# Recognition of an SGNH/GDSL hydrolase by a helical minibinder

A surface that mixes exposed hydrocarbon with charged and polar groups poses a double problem: a partner must cover the former while compensating the latter for lost water. The site considered here, on an SGNH/GDSL hydrolase family protein from Rhodobacterales, presented aromatic rings and leucines among arginines, serines and glycines. All structures and binding effects below came from computation rather than experiment.

Target sequence: MRKLHLTLTLVIFAACGPTSRQQDGDILVIGDSVLAWNRSSGGDVGSVIEAELGRDVVSRATFGARISGGGSGFLGSLSIPDQLVAGKWNWVVMNGGANDLGSSCGCTGCEAELDTLISQDATTGAIPDLIAKAQRSGANVLWVGYYQAPESRSFRGCRPFLVDMEQRIAEFARSRQGVSFIDAEDAFDPKARALFAADRTHPSVAGSAVIGRFVAREIARLSAQ

Starting binder, 82 residues: MSKEEKMFLKLLKAALEEEGYSEEAQEEYLENAEQYYDQMVEVFTPEILEKHLKDPPFEEFEEEDLKKFLKAYKKRWKKKRK

The two are predicted to dock like this:
């Protein structure tokens, strides 16, 4: 729905009120439920980044969202690329890929699906395309890798493929100006039960805060260069 | 759990099965129904949700149950739009 410049205003974002609400935020957060978790209480990763940096953060992250989204159907319509709303973003912070693998290959034998997300030589695929799309608006891109969730039922089988995916993304970022990769796993202690929600997959409010502070620190560091 | 949340669980399970999610993934999604419902209310307008409810896999559900759900959804959606 989205080619309309008339924008029925529209329509599309709706977060609240007229959106007289501007799309002129400084930092856009896109991705899946890991970045979206705890948003109704104001404890999500995007809200933490905003509080840490004092910069205007807009989060469009959504449960079930896929990098190869934009298809039909209820879950297939949840699209990370569609979260890239127009705006003058200095930064786009993103994650994704878990729902792609969970839906297409069920986290088992996901080699072919992984290759469609990002090629083995880390040069092409849906993830490079998404990053390029974000960069065309002038934004710097920060990709946030997934933390380890050893007690997760839904992610257990996906971990090898997600680690491989993230290694390819890190390689792509090294070869591309304006693109950075950080791995939430580096800041998120998988043995600290308090960082996990009851499902042992998603972050608690404390877990979201760990991720948000980690991201904010990296943005601050990169912005000071 | 409210009737609205129970219906959302059924809809979510049907959608996950349609998409081929593993049973383990389905169980985790269903354990988190309240969070996912809150997020859905932020993403889908009632008009978009209504269109989805008329399509597979939701066309197999009782129309009256879907109408009750959509009515509750519209109410919650409006509250979020203060």
């Amino acid at each position: 729905m989205r080619k309309l410049h008339l924008t029925l205003t529209l329509v599309i974002f709706a977060a609240c009120g007229p959106t007289s609400r501007q799309q002129d935020g400084d930092i856009l957060v896109i991705g899946d439920s890991v970045l979206a978790w705890n948003r109704s209480s104001g404890g999500d990763v995007g809200s933490v980044i905003e509080a840490e940096l004092g910069r205007d953060v807009v989060s469009r992250a959504t449960f079930g969202a896929r990098i190869s989204g934009g298809g039909s159907g209820f879950l297939g319509s949840l699209s990370i690329p569609d979260q890239l709303v127009a705006g003058k973003w200095n930064w786009v912070v993103m994650n994704g890929g878990a729902n792609d693998l969970g839906s297409s290959c069920g986290c088992t034998g996901c080699e072919a699906e992984l290759d469609t997300l990002i090629s083995q030589d880390a040069t092409t695929g849906a993830i490079p395309d998404l990053i390029a799309k974000a960069q065309r608006s002038g934004a710097n891109v920060l990709w946030v890798g997934y933390y380890q969730a050893p007690e997760s039922r839904s992610f257990r089988g996906c971990r090898p493929f997600l680690v491989d995916m993230e290694q390819r993304i890190a390689e792509f970022a090294r070869s591309r100006q304006g693109v950075s990769f950080i791995d939430a796993e580096d800041a998120f202690d998988p043995k600290a039960r308090a960082l996990f929600a009851a499902d042992r997959t998603h972050p608690s409010v404390a877990g979201s805060a760990v991720i948000g502070r980690f991201v904010a620190r990296e943005i601050a560091r990169l912005s000071a260069q | 759990m409210s009737k609205e949340e129970k219906m959302f669980l059924k809809l979510l399970k049907a959608a996950l099965e349609e998409e081929g999610y593993s049973e383990e993934a389905q169980e985790e999604y269903l354990e988190n129904a309240e969070q996912y419902y809150d997020q859905m209310v932020e993403v889908f307008t009632p008009e978009i949700l209504e269109k989805h409810l008329k399509d597979p896999p939701f066309e197999e559900f009782e129309e009256e149950d879907l109408k009750k759900f959509l009515k509750a959804y519209k109410k919650r959606w409006k509250k979020k739009r203060k």

The binder approached mainly through its first two helices. Each round was compared with the parent sequence, the best design up to that point.

## Round 1: Asn32Asp, Tyr36Phe

Asn32Asp with Tyr36Phe was predicted to be neutral, and neither was kept. Asp32 traded a hydrogen bond to target Asp199 for a close approach of like charges. Phe36 still lay against target Trp37 and Phe63 and added His202, possibly offsetting that repulsion.

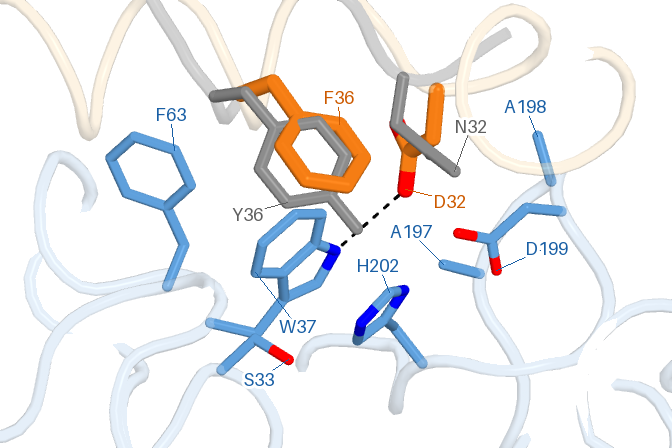
Asn32Asp and Tyr36Phe, with old side chains gray, new ones orange, and target residues, including Trp37, Phe63 and Asp199, blue. Throughout, dashed lines are the polar contacts of just the one model drawn; only those that persist from model to model count as bonds in the text.

## Round 2: Leu16Ser, Ser22Pro, Asn32His

Leu16Ser, Ser22Pro and Asn32His together underperformed in silico. His32 preserved the hydrogen bond to target Asp199, and Pro22 met target Ser103. In helix 1, however, the small, polar Ser16 nearly lost contact with target Leu75, a plausible cost.

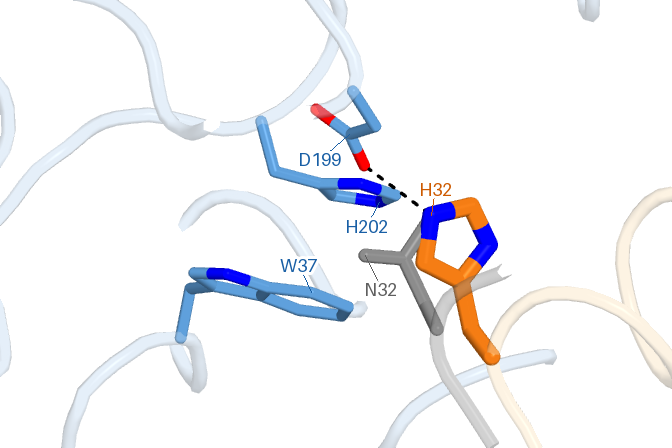
Asn32His beside target Trp37, Asp199 and His202.

## Round 3: Ser22His, Glu42Gln

Ser22His and Glu42Gln were predicted to strengthen binding and entered the parent sequence. Loop residue His22 merely grazed target Gly106, Arg153 and Ser154, while Gln42 gave up a salt bridge to target Arg39. The benefit may have been indirect, since binder Glu28 replaced Glu27 in pairing with target Arg153.

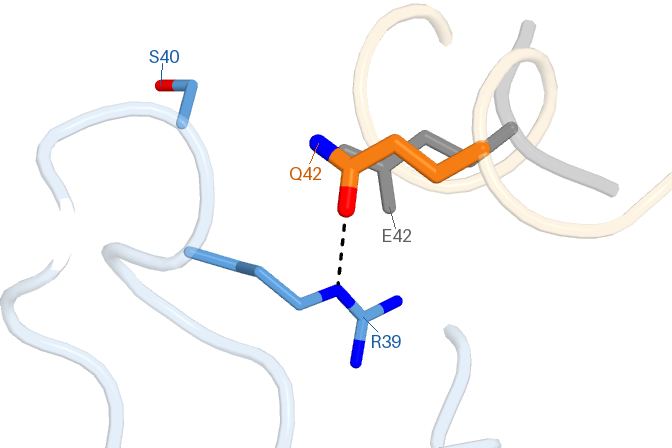
Glu42Gln near target Arg39 and Ser40.

## Round 4: Ala25Asp, Gln35Pro, His52Ala

The variant carrying Ala25Asp, Gln35Pro and His52Ala underperformed severely in silico and could not be placed reliably. The original residues had contacted target Ser154, Trp37 and Phe74, respectively. Proline may have disrupted helix 2, but its effect was not isolated.

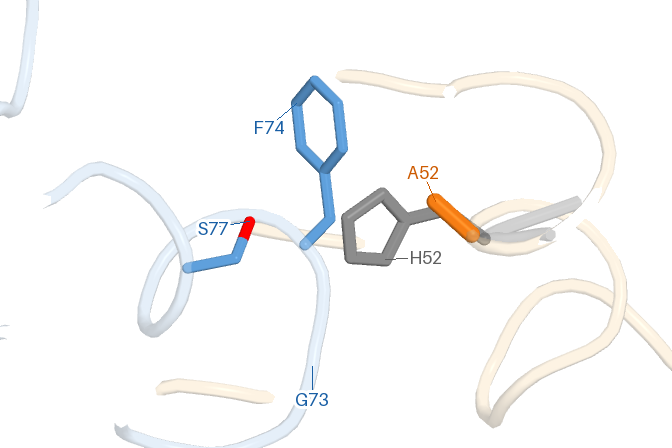
His52Ala, superimposed on the parent's pose, with target Gly73, Phe74 and Ser77.

## Round 5: His22Ser, Tyr36Ala

Combining His22Ser with Tyr36Ala was predicted to weaken binding. Ala36 still reached target Phe63 but no longer Trp37, suggesting that a methyl group covered these rings poorly. Returning to Ser22 also removed the histidine's light contacts.

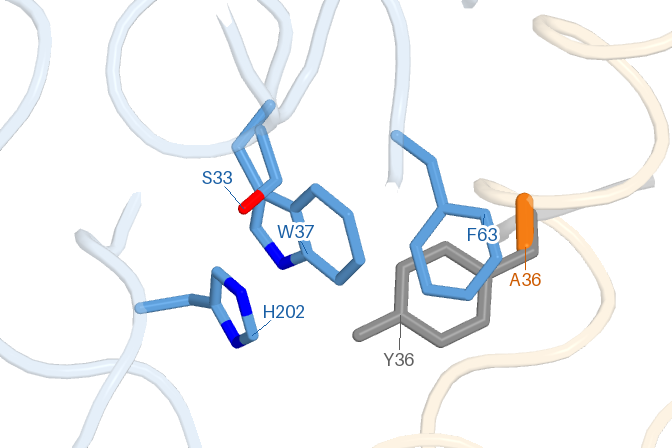
Tyr36Ala with target Trp37, Phe63 and His202.

## Round 6: Gln35Tyr, Leu49Ile

Gln35Tyr plus Leu49Ile was predicted to be strongly deleterious. Tyr35 stayed against target Trp37 and added a hydrogen bond to the backbone of target Ala36, while either residue at position 49 only brushed target Phe74. Binder Glu28 lost its salt bridge, but the contacts did not explain so large a decline.

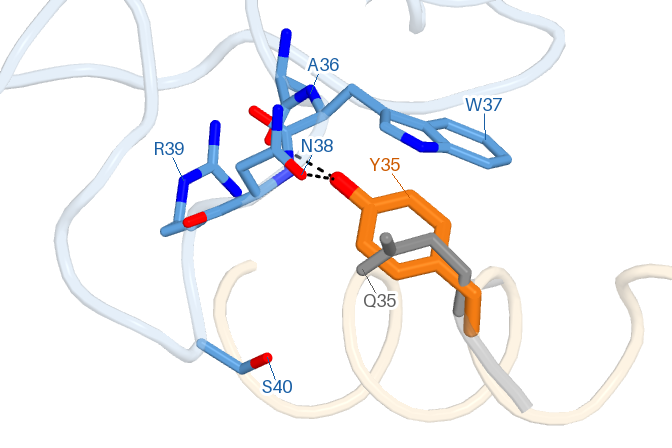
Gln35Tyr alongside target Ala36, Trp37 and Asn38.

## Round 7: Phe8His, Glu19Leu

Two substitutions in helix 1, Phe8His and Glu19Leu, were predicted to destabilize the complex greatly. Leu19 exchanged a salt bridge with target Arg66 for nonpolar contact with target Leu75 and Leu78, and His8 lost a faint contact with target Phe74. The binder shifted and its Glu28 no longer rested against target Ser154 and Thr201, so the damage may have spread across the interface.

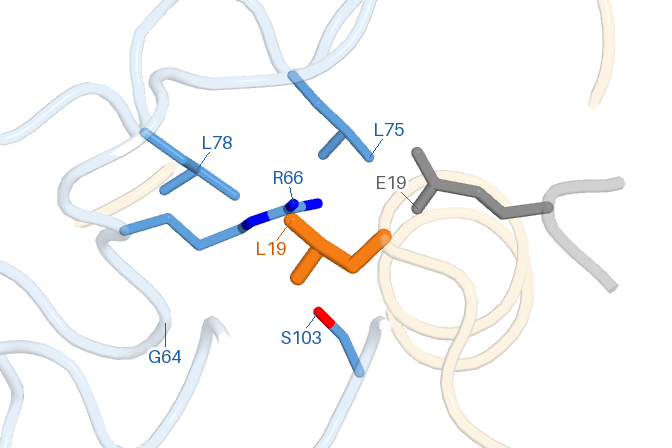
Glu19Leu near target Arg66, Leu75 and Leu78, with the parent superimposed on the new pose.

## Round 8: Gln35Glu, Gln42Glu

Gln35Glu and Gln42Glu roughly matched the parent sequence in silico and were not retained. Glu35 remained on target Trp37, and Glu42 restored the salt bridge to target Arg39. That ion pair apparently contributed little, as is common where water competes for the charges.

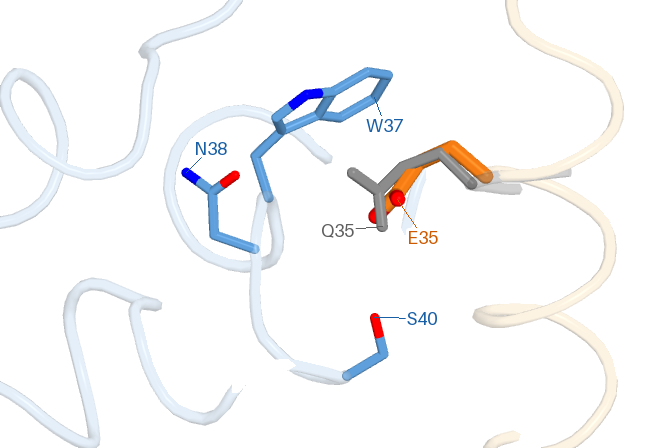
Gln35Glu beside target Trp37, Asn38 and Ser40.

## Round 9: Tyr29Trp, Tyr36Ile, Pro57Glu

Together, Tyr29Trp, Tyr36Ile and Pro57Glu were predicted to stabilize the complex, and all were carried forward. Where Tyr29 had hydrogen-bonded to target Asn99, the broader indole lay against target Phe63, Gly64 and Leu75. Ile36 maintained contact with target Phe63, and binder loop residues Glu57 and Asp55 gained hydrogen bonds to the backbone of target Phe74. Both nonpolar burial and backbone recognition probably helped.

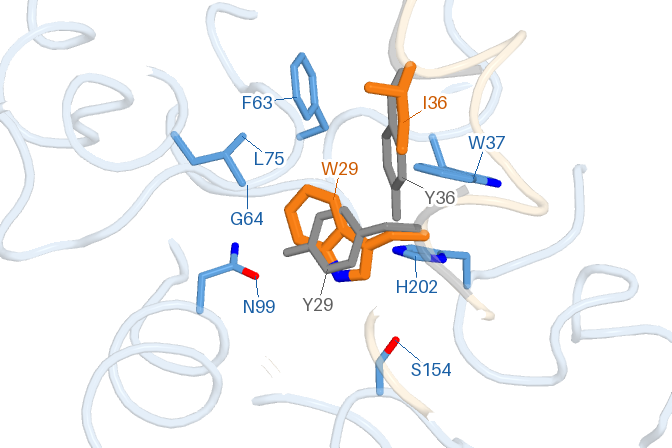
Tyr29Trp and Tyr36Ile among target Trp37, Phe63, Gly64, Leu75 and Asn99.

## Round 10: Leu12Val, Trp29Phe, Val43Ile

Binding was predicted to weaken sharply with Leu12Val, Trp29Phe and Val43Ile. Phe29 retained target Phe63 but lost Gly64 and Leu75, suggesting that one ring could not span the patch. Val12 made only marginal contact, and Ile43 reached target Leu78 as well as Thr62 without rescuing the variant.

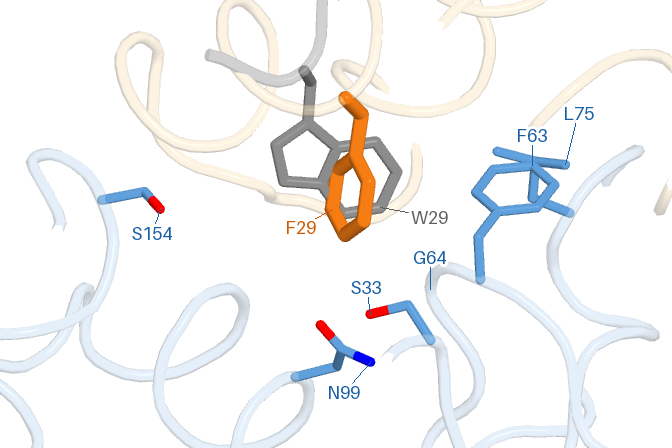
Trp29Phe with target Phe63, Gly64 and Leu75.

## Round 11: Leu12Trp, Trp29Phe, Glu31Tyr

Leu12Trp, Trp29Phe and Glu31Tyr underperformed by a wide margin in silico. Trp12 covered target Phe63, Phe74 and Leu75, but Phe29 again missed target Gly64 and Leu75, and Tyr31 forfeited a salt bridge to target Arg153. Bulk supplied from helix 1 seemingly could not make up for the losses on helix 2.

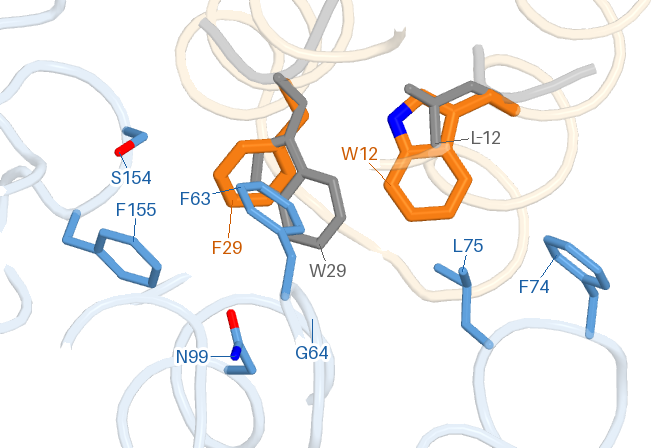
Trp29Phe and Leu12Trp near target Phe63, Phe74, Leu75 and Phe155.

## Round 12: Glu24Asp, Asp55Phe, Glu57Gln

The net effect of Glu24Asp, Asp55Phe and Glu57Gln was predicted to be neutral, leaving the parent sequence unchanged. Gln57 preserved the hydrogen bond to the backbone of target Phe74, whereas Phe55 replaced its own with packing against target Gly73 and Phe74. Asp24 lost a salt bridge to target Arg156, and binder Glu19 exchanged its bridge to target Arg66 for backbone hydrogen bonds. Gains and losses may have cancelled.

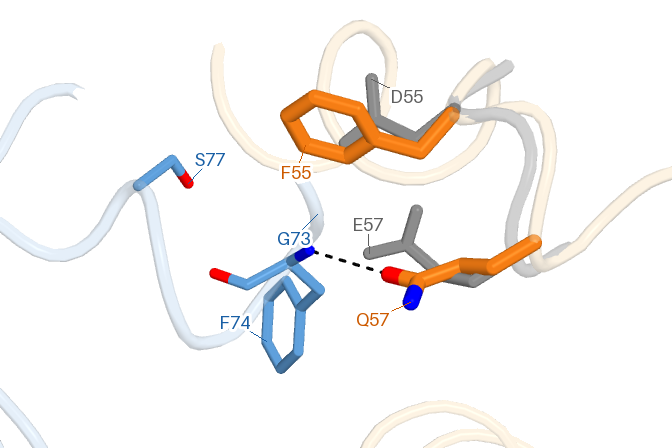
Asp55Phe and Glu57Gln by target Gly73 and Phe74, with the parent superimposed on the new pose.

## Round 13: Ala25Val, Glu31Asp, Phe44Trp

Ala25Val, Glu31Asp and Phe44Trp made little difference in silico and were set aside. Val25 still met target Ser154, and Trp44 still met target Phe74 and Leu78. The shorter Asp31 lost target Arg153, but binder Glu27 took over the salt bridge, perhaps compensating.

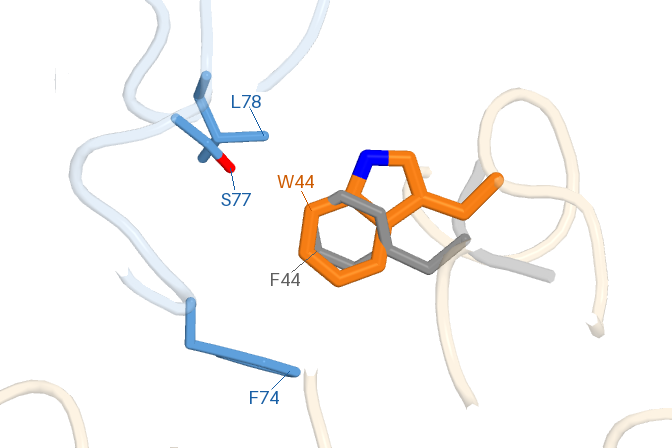
Phe44Trp beside target Phe74, Ser77 and Leu78.

## Round 14: Glu24Gln, Trp29Gln, Glu57Ser

Introducing Glu24Gln, Trp29Gln and Glu57Ser was predicted to destabilize the complex. Each removed an interaction: the salt bridge to target Arg156, the indole's cover of target Phe63 and Leu75, and a hydrogen bond to the backbone of target Phe74, respectively. The binder also moved, and the cost could not be apportioned.

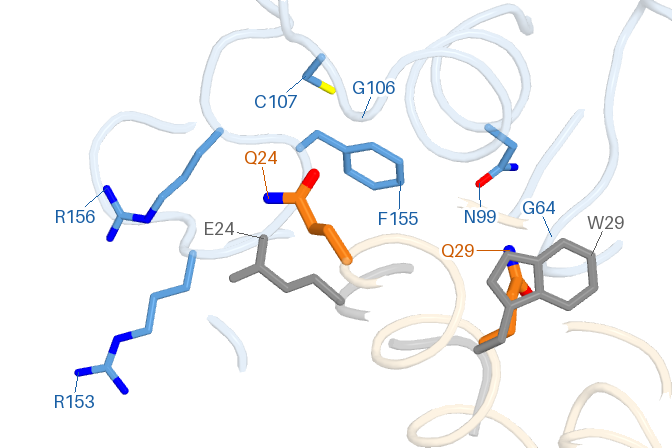
Trp29Gln and Glu24Gln near target Gly64, Asn99 and Arg156, with the parent superimposed on the new pose.

## Round 15: Glu28Tyr, His52Tyr

Glu28Tyr with His52Tyr was predicted to be deleterious. Despite lying near target Asp199, the Glu28 carboxylate had hydrogen-bonded to target Ser154 and Thr201 and the backbone of Arg153 and Ser154. Tyr28 instead bonded to target His202 and touched Phe63, probably a poor exchange. Tyr52 kept contact with target Phe74 but lost the hydrogen bond to target Ser77.

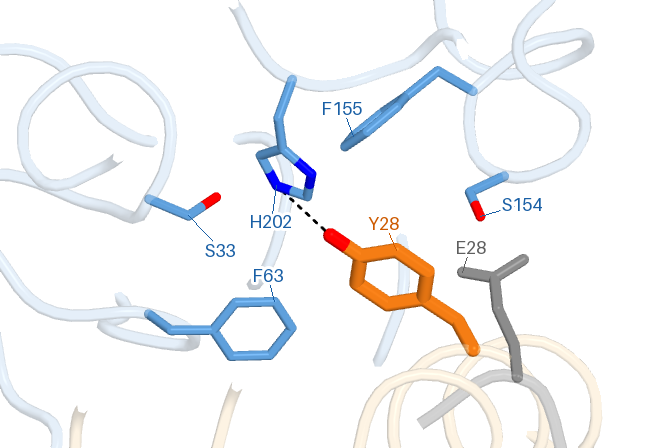
Glu28Tyr among target Phe63, Ser154 and His202, with the parent superimposed on the new pose.

## Round 16: Leu9Lys, Met40Leu, Arg81Asn

The Leu9Lys, Met40Leu and Arg81Asn variant outperformed the parent sequence in silico and replaced it. Leu40 contacted target Phe63 and Phe74 as methionine had, and positions 9 and 81 made no persistent target contact before or after. The contacts left the gain unexplained, although leucine's lower flexibility might have helped.

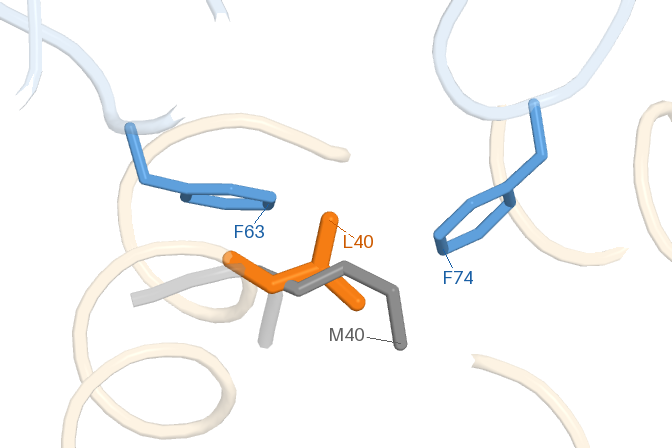
Met40Leu with target Phe63 and Phe74.

## Round 17: Phe8Trp, Glu27Ile, Glu31Lys

Phe8Trp, Glu27Ile and Glu31Lys were jointly predicted to weaken binding. Trp8 simply maintained contact with target Phe74. The other substitutions removed acidic groups near target Arg153 and introduced a positive charge. That arginine lost its salt bridges to binder positions 28 and 31, the likeliest cause.

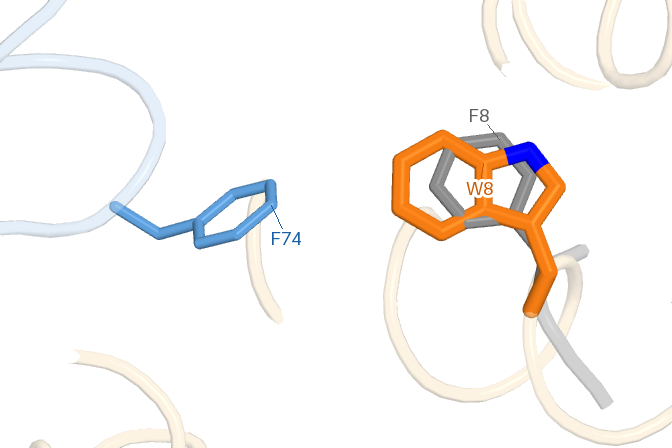
Phe8Trp beside target Phe74.

## The resulting design

The best design, from round 16, far outperformed the starting binder in silico. It carried Leu9Lys, Ser22His, Tyr29Trp, Tyr36Ile, Met40Leu, Glu42Gln, Pro57Glu and Arg81Asn, and its interface was predicted with confidence.

Final sequence: MSKEEKMFKKLLKAALEEEGYHEEAQEEWLENAEQIYDQLVQVFTPEILEKHLKDPEFEEFEEEDLKKFLKAYKKRWKKKNK

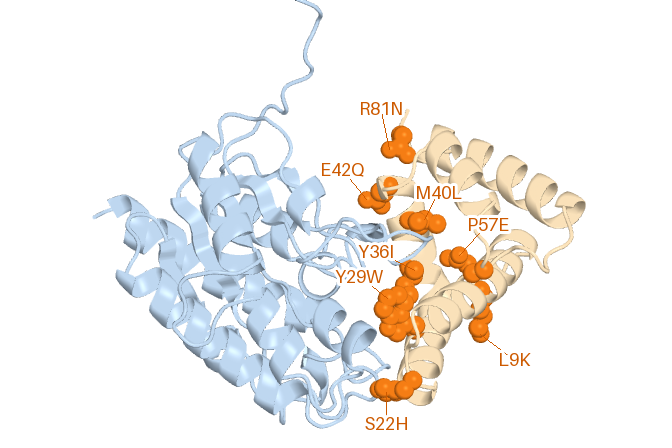
The final complex, with the target pale blue, the binder pale orange, and side chains that differ from the start as orange spheres.

## What the target wants from a binder

The predictions favored a nonpolar center over target Phe63, Phe74 and Leu75. On the binder, this meant tryptophan at 29, substantial hydrophobic side chains at 16, 36 and 40, and aromatic rings at 8, 44 and 58. Around that center they favored Glu28 for its hydrogen-bond network, a further acidic residue near target Arg153, Glu19 facing target Arg66 or the nearby backbone, and a glutamate or glutamine at 57 to reach the backbone of target Phe74. The salt bridge from binder position 42 appeared dispensable.

The predictions disfavored variants with phenylalanine or glutamine at 29, serine at 16, alanine at 36, leucine at 19, tyrosine at 28, lysine at 31, or proline or tyrosine at 35. Because substitutions always came in groups, each of these preferences remained an inference.